# Fitting an antibody to PA2024, mutation by mutation

How does an antibody grip a surface where greasy side chains lie beside charged aspartates and exposed backbone? Covering the nonpolar parts releases water, but every polar group buried along the way needs a new partner. This is the problem posed by a site on PA2024, an uncharacterized protein from Pseudomonas aeruginosa.

Target sequence: MSPTLTHLALHVPDLDACIAFYETFCGMRVIHRRPGKGSQIVWMAEPGQEQRFIFVIMPGGQPRNLASDDYSHFGFALSSRAAVDDLARRAEAAGCLVWAPRDEPYPVGYYCGLRDPAGNYVEFSYGQPLGPGSEALPIP

Starting antibody Fv: VH: EVTLKESGPALVKPTQTLTLTCTFSGFSLDNVYNRVGWIRQPPGKALEWLANILFGDLKRYNPSLKNRLTISKDTSKNQVVLTMTNMDPVDTATYYCARRYGGYDIVWGQGTMVTVSS VL: DIQMTQSPSSLSASVGDRVTITCLASEDISNQLAWYQQKPGKAPKLLIYAADKLQSGVPSRFSGSGSGTDYTLTISSLQPEDFATYYCQQSLDSVLTFGGGTKVEIK

Backbone model:
């Protein structure tokens, strides 16, 4: 049985703000948080994916200061080009849009990028052969 | 330059509702990196956190006071408003607003003294 | 709520003395602790963030240390302008709490 990717774990300087960011822009929810000592480790998941993949976020660390040519990121799929445009407008109003919507050949598609409160890049895209509703798209 | 300034009544009678306004410049309330909150300090006593407001209208309250507190924002006016109901002489304090950016940075207003007495 | 117990509540010291102030958290706060200086009639000023990081413009005689639940602010050589009250604050939780303060008086 091959390994299955189940989580990423991140240290973040402002835990509360990061929880709010992933709730607001990514639709994730806190599914585990221990009172007291456990409040230092938070599990977030997309609704319906709670047993498949989680973000683990923990307090601490320094903000990420990624170089201008470093595109290390997390990616999320959206349902349409209009959804990408809407997310970008919301992100710009919140001061966290770092690359405006742009179009690239399949399998990259239409996407924009945000910067979370810890300095991680978060990409939102449409038209990739990934995520729900992409099952009929060719594997690149 | 980031600035914050508290305004409101200097004197409030017991049982009245206090309304305080924090007027700020140099940042956006709806920025994901910013939070604005209220802290008070009774004369000669420790600082006590009251409430924060974050982007997306998210609100956090001191649990011991949450039934008395409401925090709100008016982004068109660059203002954060705190209301505190049923004021009592023990609520006499200097009230500060403060902005926190990126988890660690903080800027305070100068504070406004509120006295609660008949 | 995470309770912050700060000690001592007050101290007197001479210019040049080493001063140590402690803050005990009721649970592990993972270095999410700040130290503030407050002079009479003024708003608090941030000295130390993330337990041991010196804020820009703060003299190097101030330092922070500790981990888990136990944290310390040290002033290596007390100066006349260091007369103030010092507060710790945890920033781990969505509910923020301050220590009770330590008043430092210069003899």
């Amino acid at each position: 049985m091959s390994p299955t990717l189940t989580h990423l774990a991140l240290h973040v300087p402002d835990l509360d703000a990061c929880i709010a960011f992933y709730e607001t822009f990514c639709g994730m929810r806190v599914i585990h948080r221990r009172p007291g000592k456990g409040s230092q480790i938070v599990w977030m998941a997309e609704p319906g994916q709670e047993q498949r993949f989680i973000f683990v976020i923990m307090p601490g660390g320094q903000p990420r200061n990624l170089a201008s040519d470093d595109y290390s990121h997390f990616g999320f799929a959206l349902s349409s080009r209009a959804a990408v445009d809407d997310l970008a407008r919301r992100a710009e109003a919140a001061g966290c849009l770092v690359w405006a919507p742009r179009d690239e050949p399949y399998p990259v598609g239409y996407y924009c990028g945000l910067r979370d409160p810890a300095g991680n890049y978060v990409e939102f895209s449409y038209g990739q052969p990934l995520g729900p509703g992409s099952e009929a798209l060719p594997i690149p | 330059e980031v600035t914050l300034k508290e305004s409101g009544p200097a004197l409030v009678k017991p049982t009245q509702t206090l309304t305080l306004t924090c007027t700020f410049s140099g940042f956006s309330l709806d920025n994901v990196y910013n939070r604005v909150g209220w802290i008070r300090q009774p004369p000669g006593k420790a600082l006590e956190w009251l409430a924060n407001i974050l982007f997306g209208d998210l609100k956090r309250y001191n649990p011991s006071l949450k039934n008395r507190l409401t925090i709100s924002k008016d982004t068109s006016k660059n203002q954060v408003v705190l209301t505190m109901t049923n004021m009592d002489p023990v609520d006499t304090a200097t009230y500060y607003c403060a902005r926190r950016y990126g988890g660690y940075d903080i800027v305070w207003g100068q504070g406004t003294m509120v006295t609660v007495s008949s | 709520d995470i309770q912050m117990t700060q000690s001592p509540s007050s101290l007197s010291a001479s210019v040049g003395d080493r001063v140590t102030i402690t803050c005990l958290a009721s649970e592990d706060i993972s270095n999410q602790l700040a130290w503030y200086q407050q002079k009479p009639g003024k708003a608090p000023k941030l000295l130390i963030y993330a337990a041991d990081k010196l804020q820009s413009g703060v003299p190097s005689r101030f330092s922070g240390s500790g981990s888990g639940t136990d944290y310390t602010l040290t002033i290596s050589s007390l100066q006349p302008e260091d007369f103030a009250t010092y507060y710790c604050q945890q920033s781990l939780d969505s509910v923020l709490t301050f220590g009770g303060g330590t008043k430092v008086e210069i003899k």

Every interface here is a computer model, and every effect on binding is predicted, not measured. Antibody residues carry HC or LC for the heavy or light chain, and unprefixed residues belong to the target. Numbering runs sequentially along each chain.

## HC N31Y with LC E27K and S94H

HC Asn31 rests on Ala94, while LC Glu27 grazes Lys37 and Ser39, and LC Ser94 grazes Asp16. How do these three mutations affect the thermodynamic favourability of binding?

It is predicted to go down. The variant has no reliable pose, and the loss cannot be assigned to any one mutation.

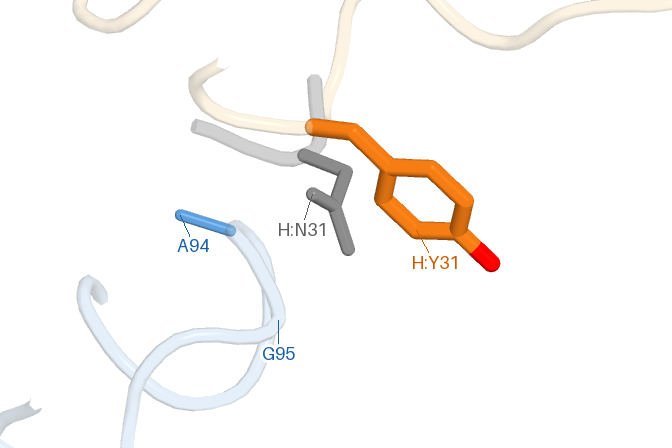
HC N31Y near Ala94 and Gly95, with the old side chain gray, the new one orange and target residues blue. The close-ups each come from a single predicted structure, whose polar contacts are dashed; the text counts only contacts that most of the models share.

## HC V32L

HC Val32, in CDR-H1, nestles against Phe25 and Cys96, and its backbone hydrogen-bonds to that of Ala94. Does leucine make the antibody less effective at binding?

Yes, less effective, by prediction. Its placement is uncertain, but the longer side chain may crowd a snug hydrophobic site.

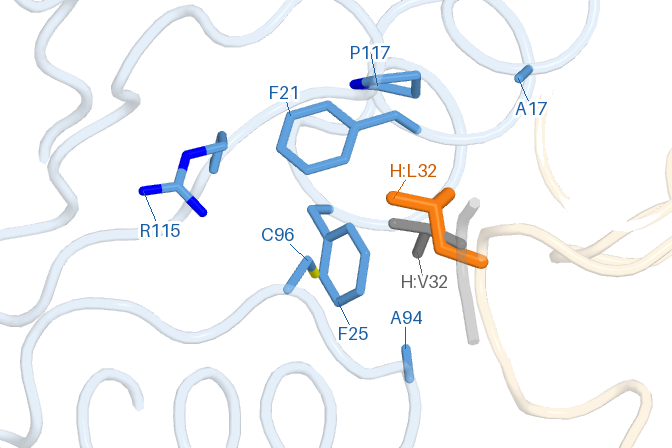
HC V32L among Phe21, Phe25, Ala94 and Cys96.

## HC L58W

HC Leu58, in CDR-H2, lies against Ala20 on a target helix. What is the expected effect of tryptophan here?

Essentially none, so leucine stays. The indole spreads over Ile19, Ala20 and Glu23, and the light chain gains contacts with Gly38 and Gly61. Touching more of the target does not guarantee a better prediction.

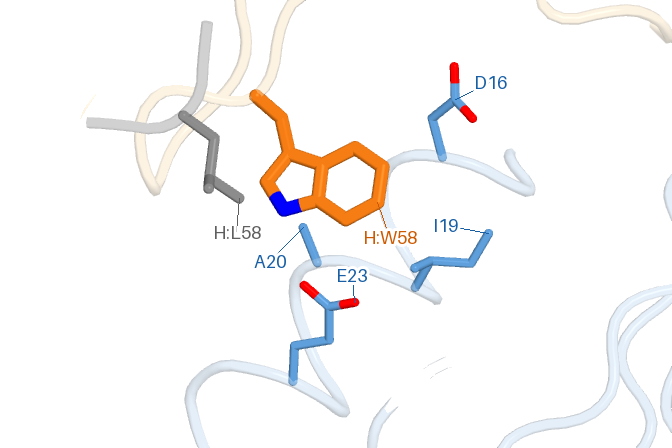
HC L58W beside Ile19, Ala20 and Glu23.

## HC N31V, V32H and F55V

HC Asn31 touches Ala94, HC Val32 meets Phe25 and Cys96, and HC Phe55 covers Ala20 and Phe21. Does replacing all three improve binding?

No, it is a predicted regression, with no dependable pose. A polar histidine and the loss of the phenyl ring could both weaken hydrophobic packing, but their effects are not separated.

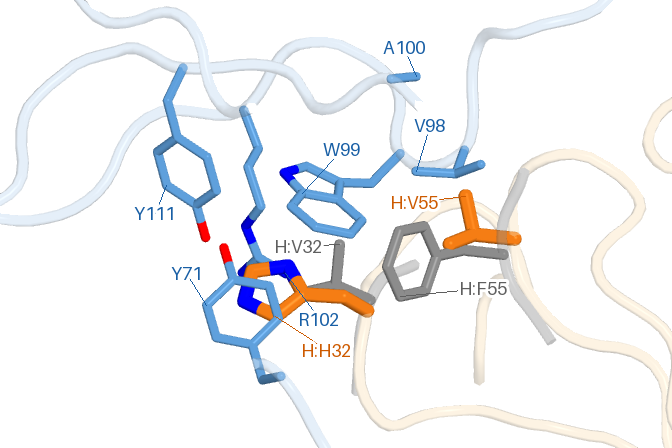
HC V32H and F55V, with the old binder laid onto the new pose near Tyr71, Trp99 and Tyr111.

## LC S94R

LC Ser94, in CDR-L3, only brushes Asp16. Would an arginine variant bind more weakly than the running best, or more strongly?

Probably neither: the predictions are roughly equal, and serine stays. A salt bridge to Asp16 is easy to imagine, but the model is too uncertain to establish one.

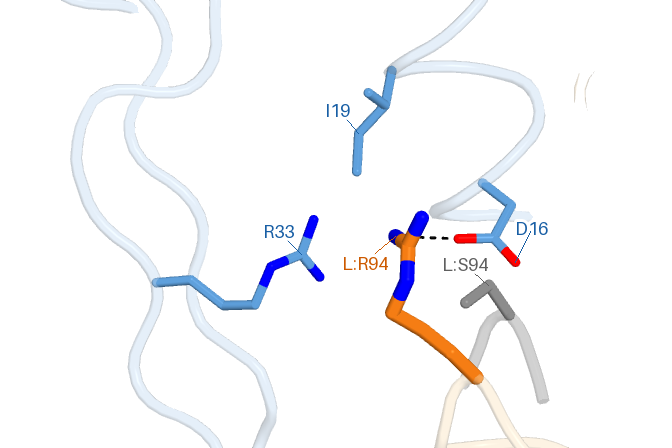
LC S94R near Asp16, Ile19 and Arg33.

## HC Y104E

HC Tyr104, in CDR-H3, leans on Pro13 and hydrogen-bonds to the backbone of Gly61. What does glutamate do to the favourability of binding?

It probably goes down, though this prediction carries some doubt. The new contacts are unresolved. A carboxylate may be costly to strip of water beside this uncharged patch.

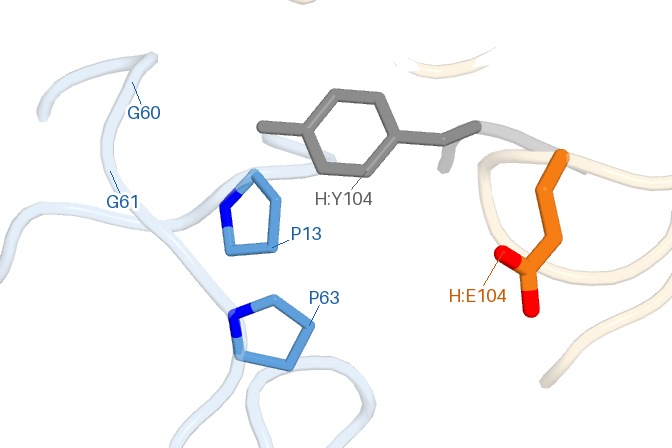
HC Y104E near Pro13, Gly61 and Pro63.

## HC Y104Q and D105G with LC L92S

HC Tyr104 contacts Pro13 and Gly61, HC Asp105 has no steady target partner, and LC Leu92 sits on Pro59. Do these mutations render the binder less effective?

Yes, in the computed comparison. No clear pose emerges. Serine may cover Pro59 poorly, but any of the three could contribute.

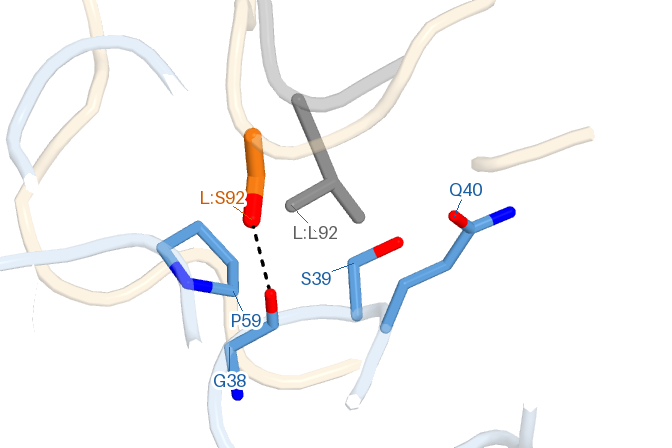
LC L92S near Ser39, Gln40 and Pro59.

## LC K53S

LC Lys53, in CDR-L2, just reaches Gln62. What should we expect from shortening it to serine?

It is expected to diminish binding. Serine may fall short of Gln62, although so faint a contact hardly explains the loss, and the new pose is uncertain.

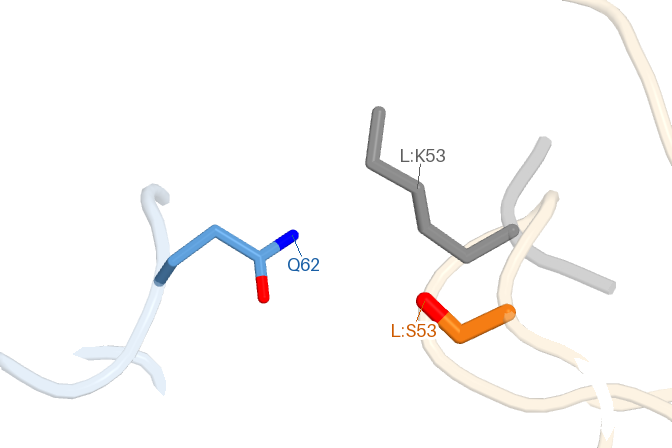
LC K53S beside Gln62.

## HC L54Y and Y104R with LC Q32Y

HC Leu54 touches Ala17, HC Tyr104 meets Pro13 and Gly61, and LC Gln32 lies on Pro59. Is this triple variant an improvement?

No, the prediction is a regression. With three loops altered and no trustworthy pose, it gives no verdict on any single mutation.

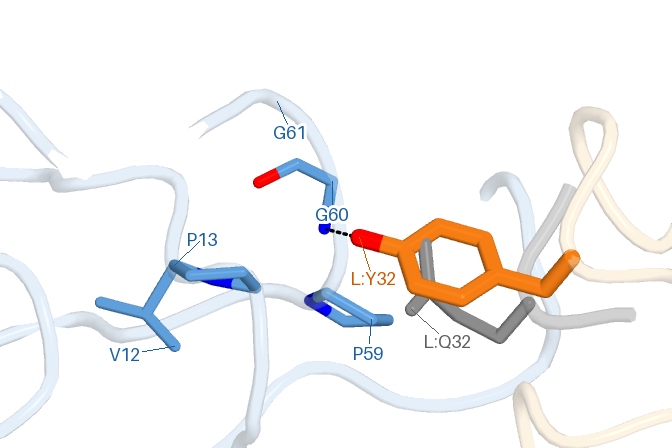
LC Q32Y near Pro13, Pro59 and Gly60.

## HC R35Y

HC Arg35, in CDR-H1, forms a salt bridge with Asp14. Would tyrosine make binding weaker or stronger?

Weaker, the prediction suggests. The geometry is unsettled, but a neutral ring presumably deprives Asp14 of its positive partner.

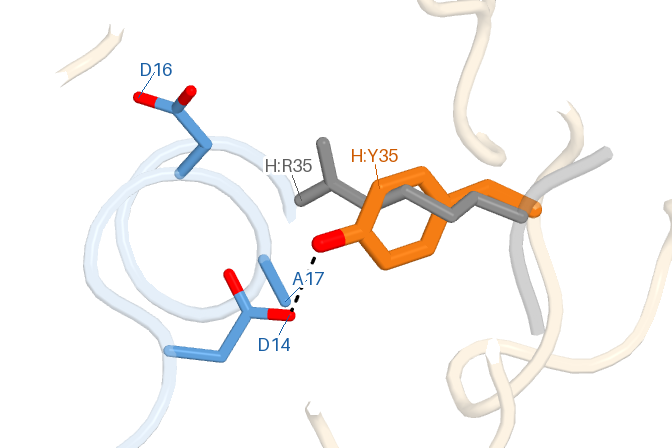
HC R35Y near Asp14, Asp16 and Ala17.

## HC N31W

HC Asn31 offers Ala94 a small polar amide. How does tryptophan change the favourability of binding?

The computed favourability goes down, and no firm pose appears. The position may lack room for a large ring, which would also fit the earlier loss involving HC N31Y.

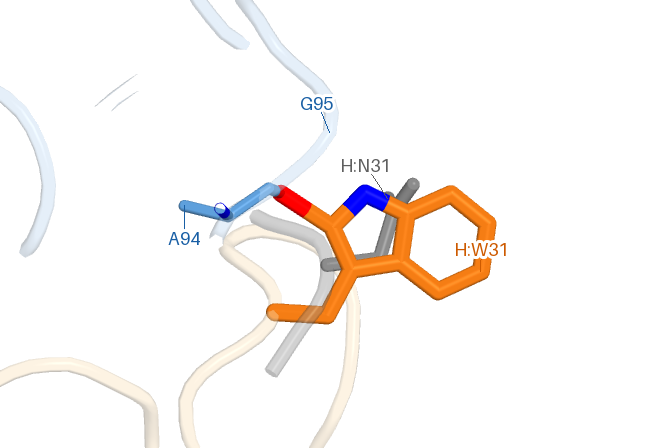
HC N31W beside Ala94 and Gly95.

## HC Y104Q

Now glutamine alone replaces the HC Tyr104 ring that contacts Pro13 and Gly61. Is the binder less effective?

No, it is predicted to be about equally effective, and tyrosine stays. Glutamine only skims Pro63, but the pose shifts: HC Phe55 reaches Ala17, LC Ile2 meets Gly38, and LC Glu27 hydrogen-bonds to Ser39. These gains may offset the missing ring.

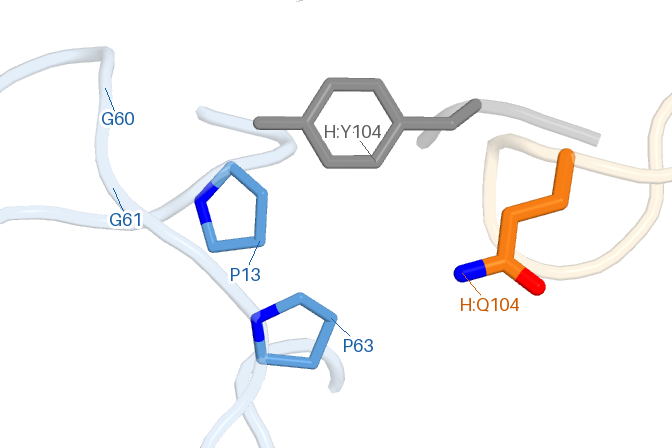
HC Y104Q near Pro13, Gly61 and Pro63.

## LC K53Q

LC Lys53 makes its glancing contact with Gln62 using a long, charged side chain. What effect is expected from glutamine?

No appreciable effect, so lysine stays. The contacts are unclear, but since glutamine is tolerated and serine is not, reach may matter more than charge.

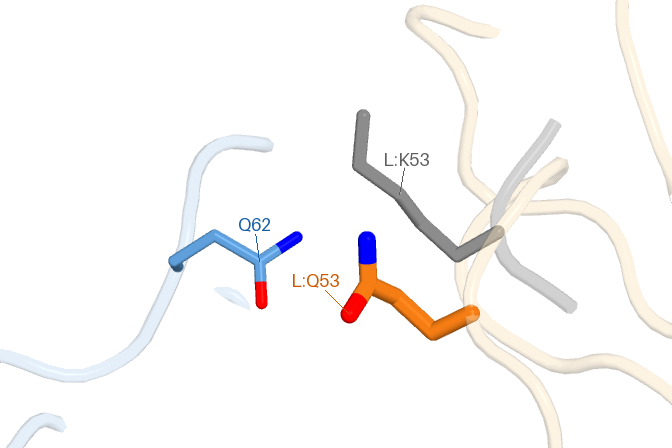
LC K53Q beside Gln62.

## LC L92Y

LC Leu92, in CDR-L3, rests on Pro59. Does tyrosine represent an improvement?

Yes, a predicted improvement, and it becomes the running best. Tyrosine keeps Pro59 and adds Gln40, while LC Gln32 settles against Gly60 and LC Asp93 against Gln40. Aromatic faces pair well with proline rings and flat amides, which probably lets this one span both.

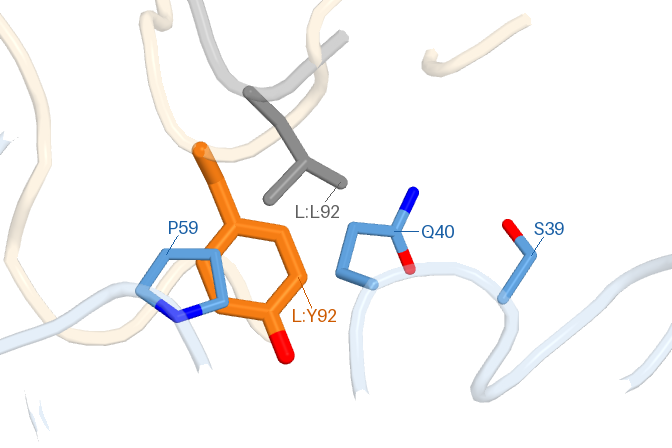
LC L92Y with Ser39, Gln40 and Pro59.

## HC V32L and Y33E with LC Q32T

In the running best, HC Val32 and HC Tyr33 press against Cys96 and Pro117 and hydrogen-bond to the backbones of Ala94 and Arg115, respectively. LC Gln32 touches Gly60 and bonds to the Gly61 backbone. Would this variant bind more weakly or more strongly?

Far more weakly, by prediction, and without a credible pose. HC V32L is unfavourable alone in the starting design, and a charge in place of the neighbouring ring may compound the damage.

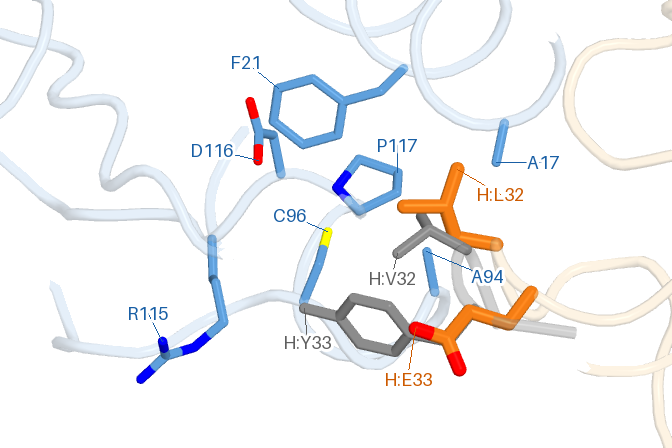
HC V32L and Y33E near Phe21, Cys96, Arg115 and Pro117.

## HC G102A and D105G with LC S94L

HC Gly102 grazes Pro63, HC Asp105 makes no lasting target contact, and LC Ser94 now hydrogen-bonds to Asp16. How does the favourability of binding respond?

It goes up slightly in the prediction, and all three mutations are carried forward. HC Ala102 meets Asp14, LC Leu94 lies against Arg33, and HC Gly105 remains unengaged. Contacts with Ala17, Ala20 and Lys37 are lost elsewhere, perhaps limiting the gain, which belongs to the set as a whole.

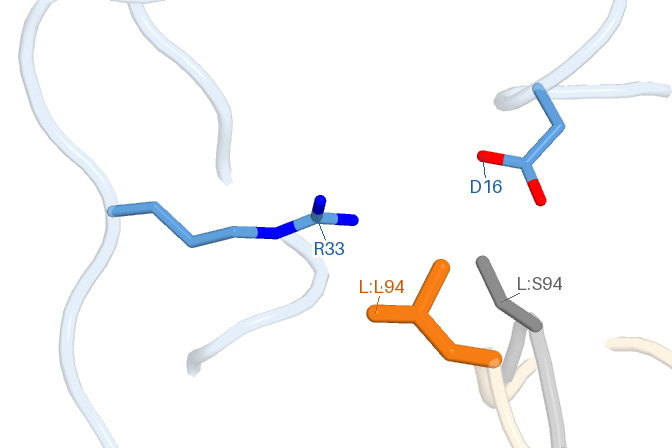
LC S94L near Asp16 and Arg33.

## HC V32I

HC Val32 now sits against Phe21 and Cys96, still holding the Ala94 backbone. Does isoleucine, one carbon larger, make the binder less effective?

Yes, it is modelled as less effective, so valine stays. Isoleucine keeps those contacts and adds Ala20, and HC Asn31 gains a bond to Ala94, but LC Lys53 loses Gln62. The contacts do not clearly explain the result, though extra bulk may nudge the whole antibody.

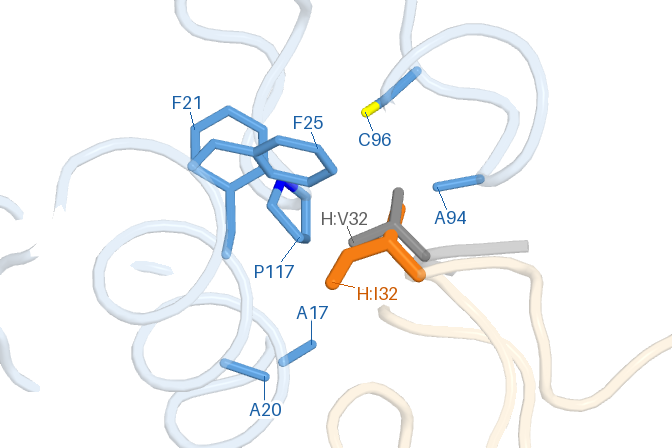
HC V32I among Ala20, Phe21, Ala94 and Cys96.

## HC L54Y

HC Leu54, in CDR-H2, now leans on Asp16. What is the expected effect of tyrosine on its own?

It is expected to enhance binding, and it joins the running best. Tyrosine covers Asp16 and Ala17 and hydrogen-bonds to Asp16, while HC Arg100 takes over the Asp14 salt bridge from HC Arg35. The broader ring plausibly fits this helix better. The same mutation appears in an earlier losing trio, so a group's result need not apply to each member.

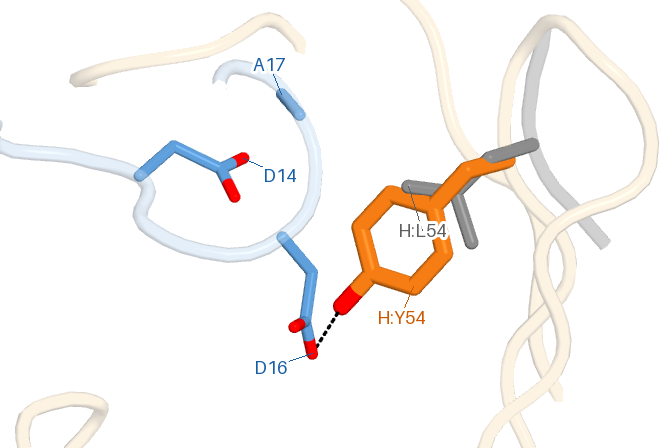
HC L54Y with Asp14, Asp16 and Ala17.

## HC G56N

HC Gly56, in CDR-H2, has no side chain and scarcely meets Thr24. Is asparagine an improvement?

Yes, a computed improvement, and it is kept. Asparagine lies against Ala20 and hydrogen-bonds to Thr24, while HC Phe55 trades Ala94 for Ala20 and Phe21. These gains seem to outweigh HC Tyr54 losing its hydrogen bond and HC Leu58 leaving Ala20.

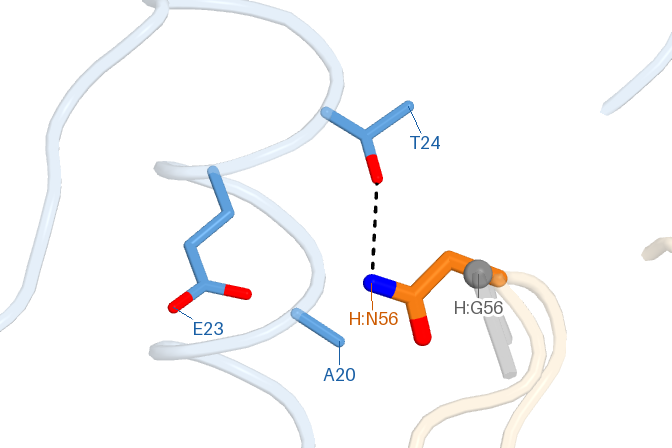
HC G56N with Ala20, Glu23 and Thr24.

## What PA2024 asks of a binder

The overall best design carries HC L54Y, G56N, G102A and D105G with LC L92Y and S94L. It has a confidently modelled interface and is predicted to bind far better than the start.

Its sequence: VH: EVTLKESGPALVKPTQTLTLTCTFSGFSLDNVYNRVGWIRQPPGKALEWLANIYFNDLKRYNPSLKNRLTISKDTSKNQVVLTMTNMDPVDTATYYCARRYAGYGIVWGQGTMVTVSS VL: DIQMTQSPSSLSASVGDRVTITCLASEDISNQLAWYQQKPGKAPKLLIYAADKLQSGVPSRFSGSGSGTDYTLTISSLQPEDFATYYCQQSYDLVLTFGGGTKVEIK

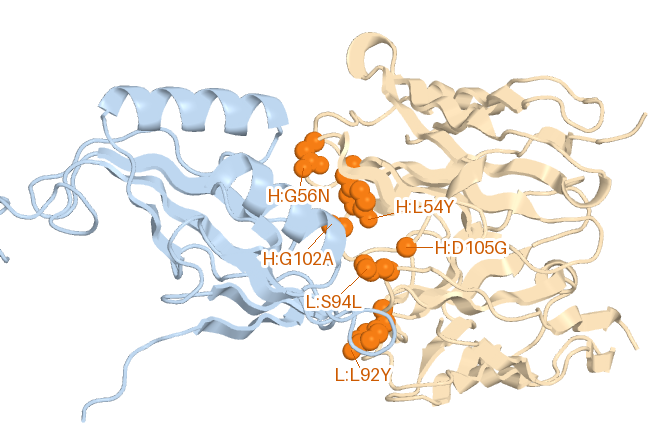
The whole final complex, with the target pale blue, the binder pale orange and side chains that differ from the start as orange spheres.

At the hydrophobic patch formed by Phe21, Phe25 and Cys96, the predictions favour compact HC Val32, with aromatic HC Tyr33 alongside on Cys96 and Pro117. Both also hydrogen-bond to target backbone. Along the helix from Asp16 to Thr24, they favour the rings of HC Tyr54 and HC Phe55, followed by the small amide of HC Asn56.

The aspartates have arginine partners in the best model: HC Arg60 for Asp16 and HC Arg100 for Asp14. On the light chain, the predictions favour aromatic LC Tyr92 across Gln40 and Pro59, and a long polar side chain at LC position 53, facing Gln62. HC Ala102 and LC Leu94 add packing, though they are supported only as part of a group.

The predictions argue against enlarging HC Val32, putting a bulky ring in place of HC Asn31, shortening LC Lys53 to serine, or leaving Asp14 without a positive partner. Less firmly, they also disfavour an acidic side chain in place of HC Tyr104.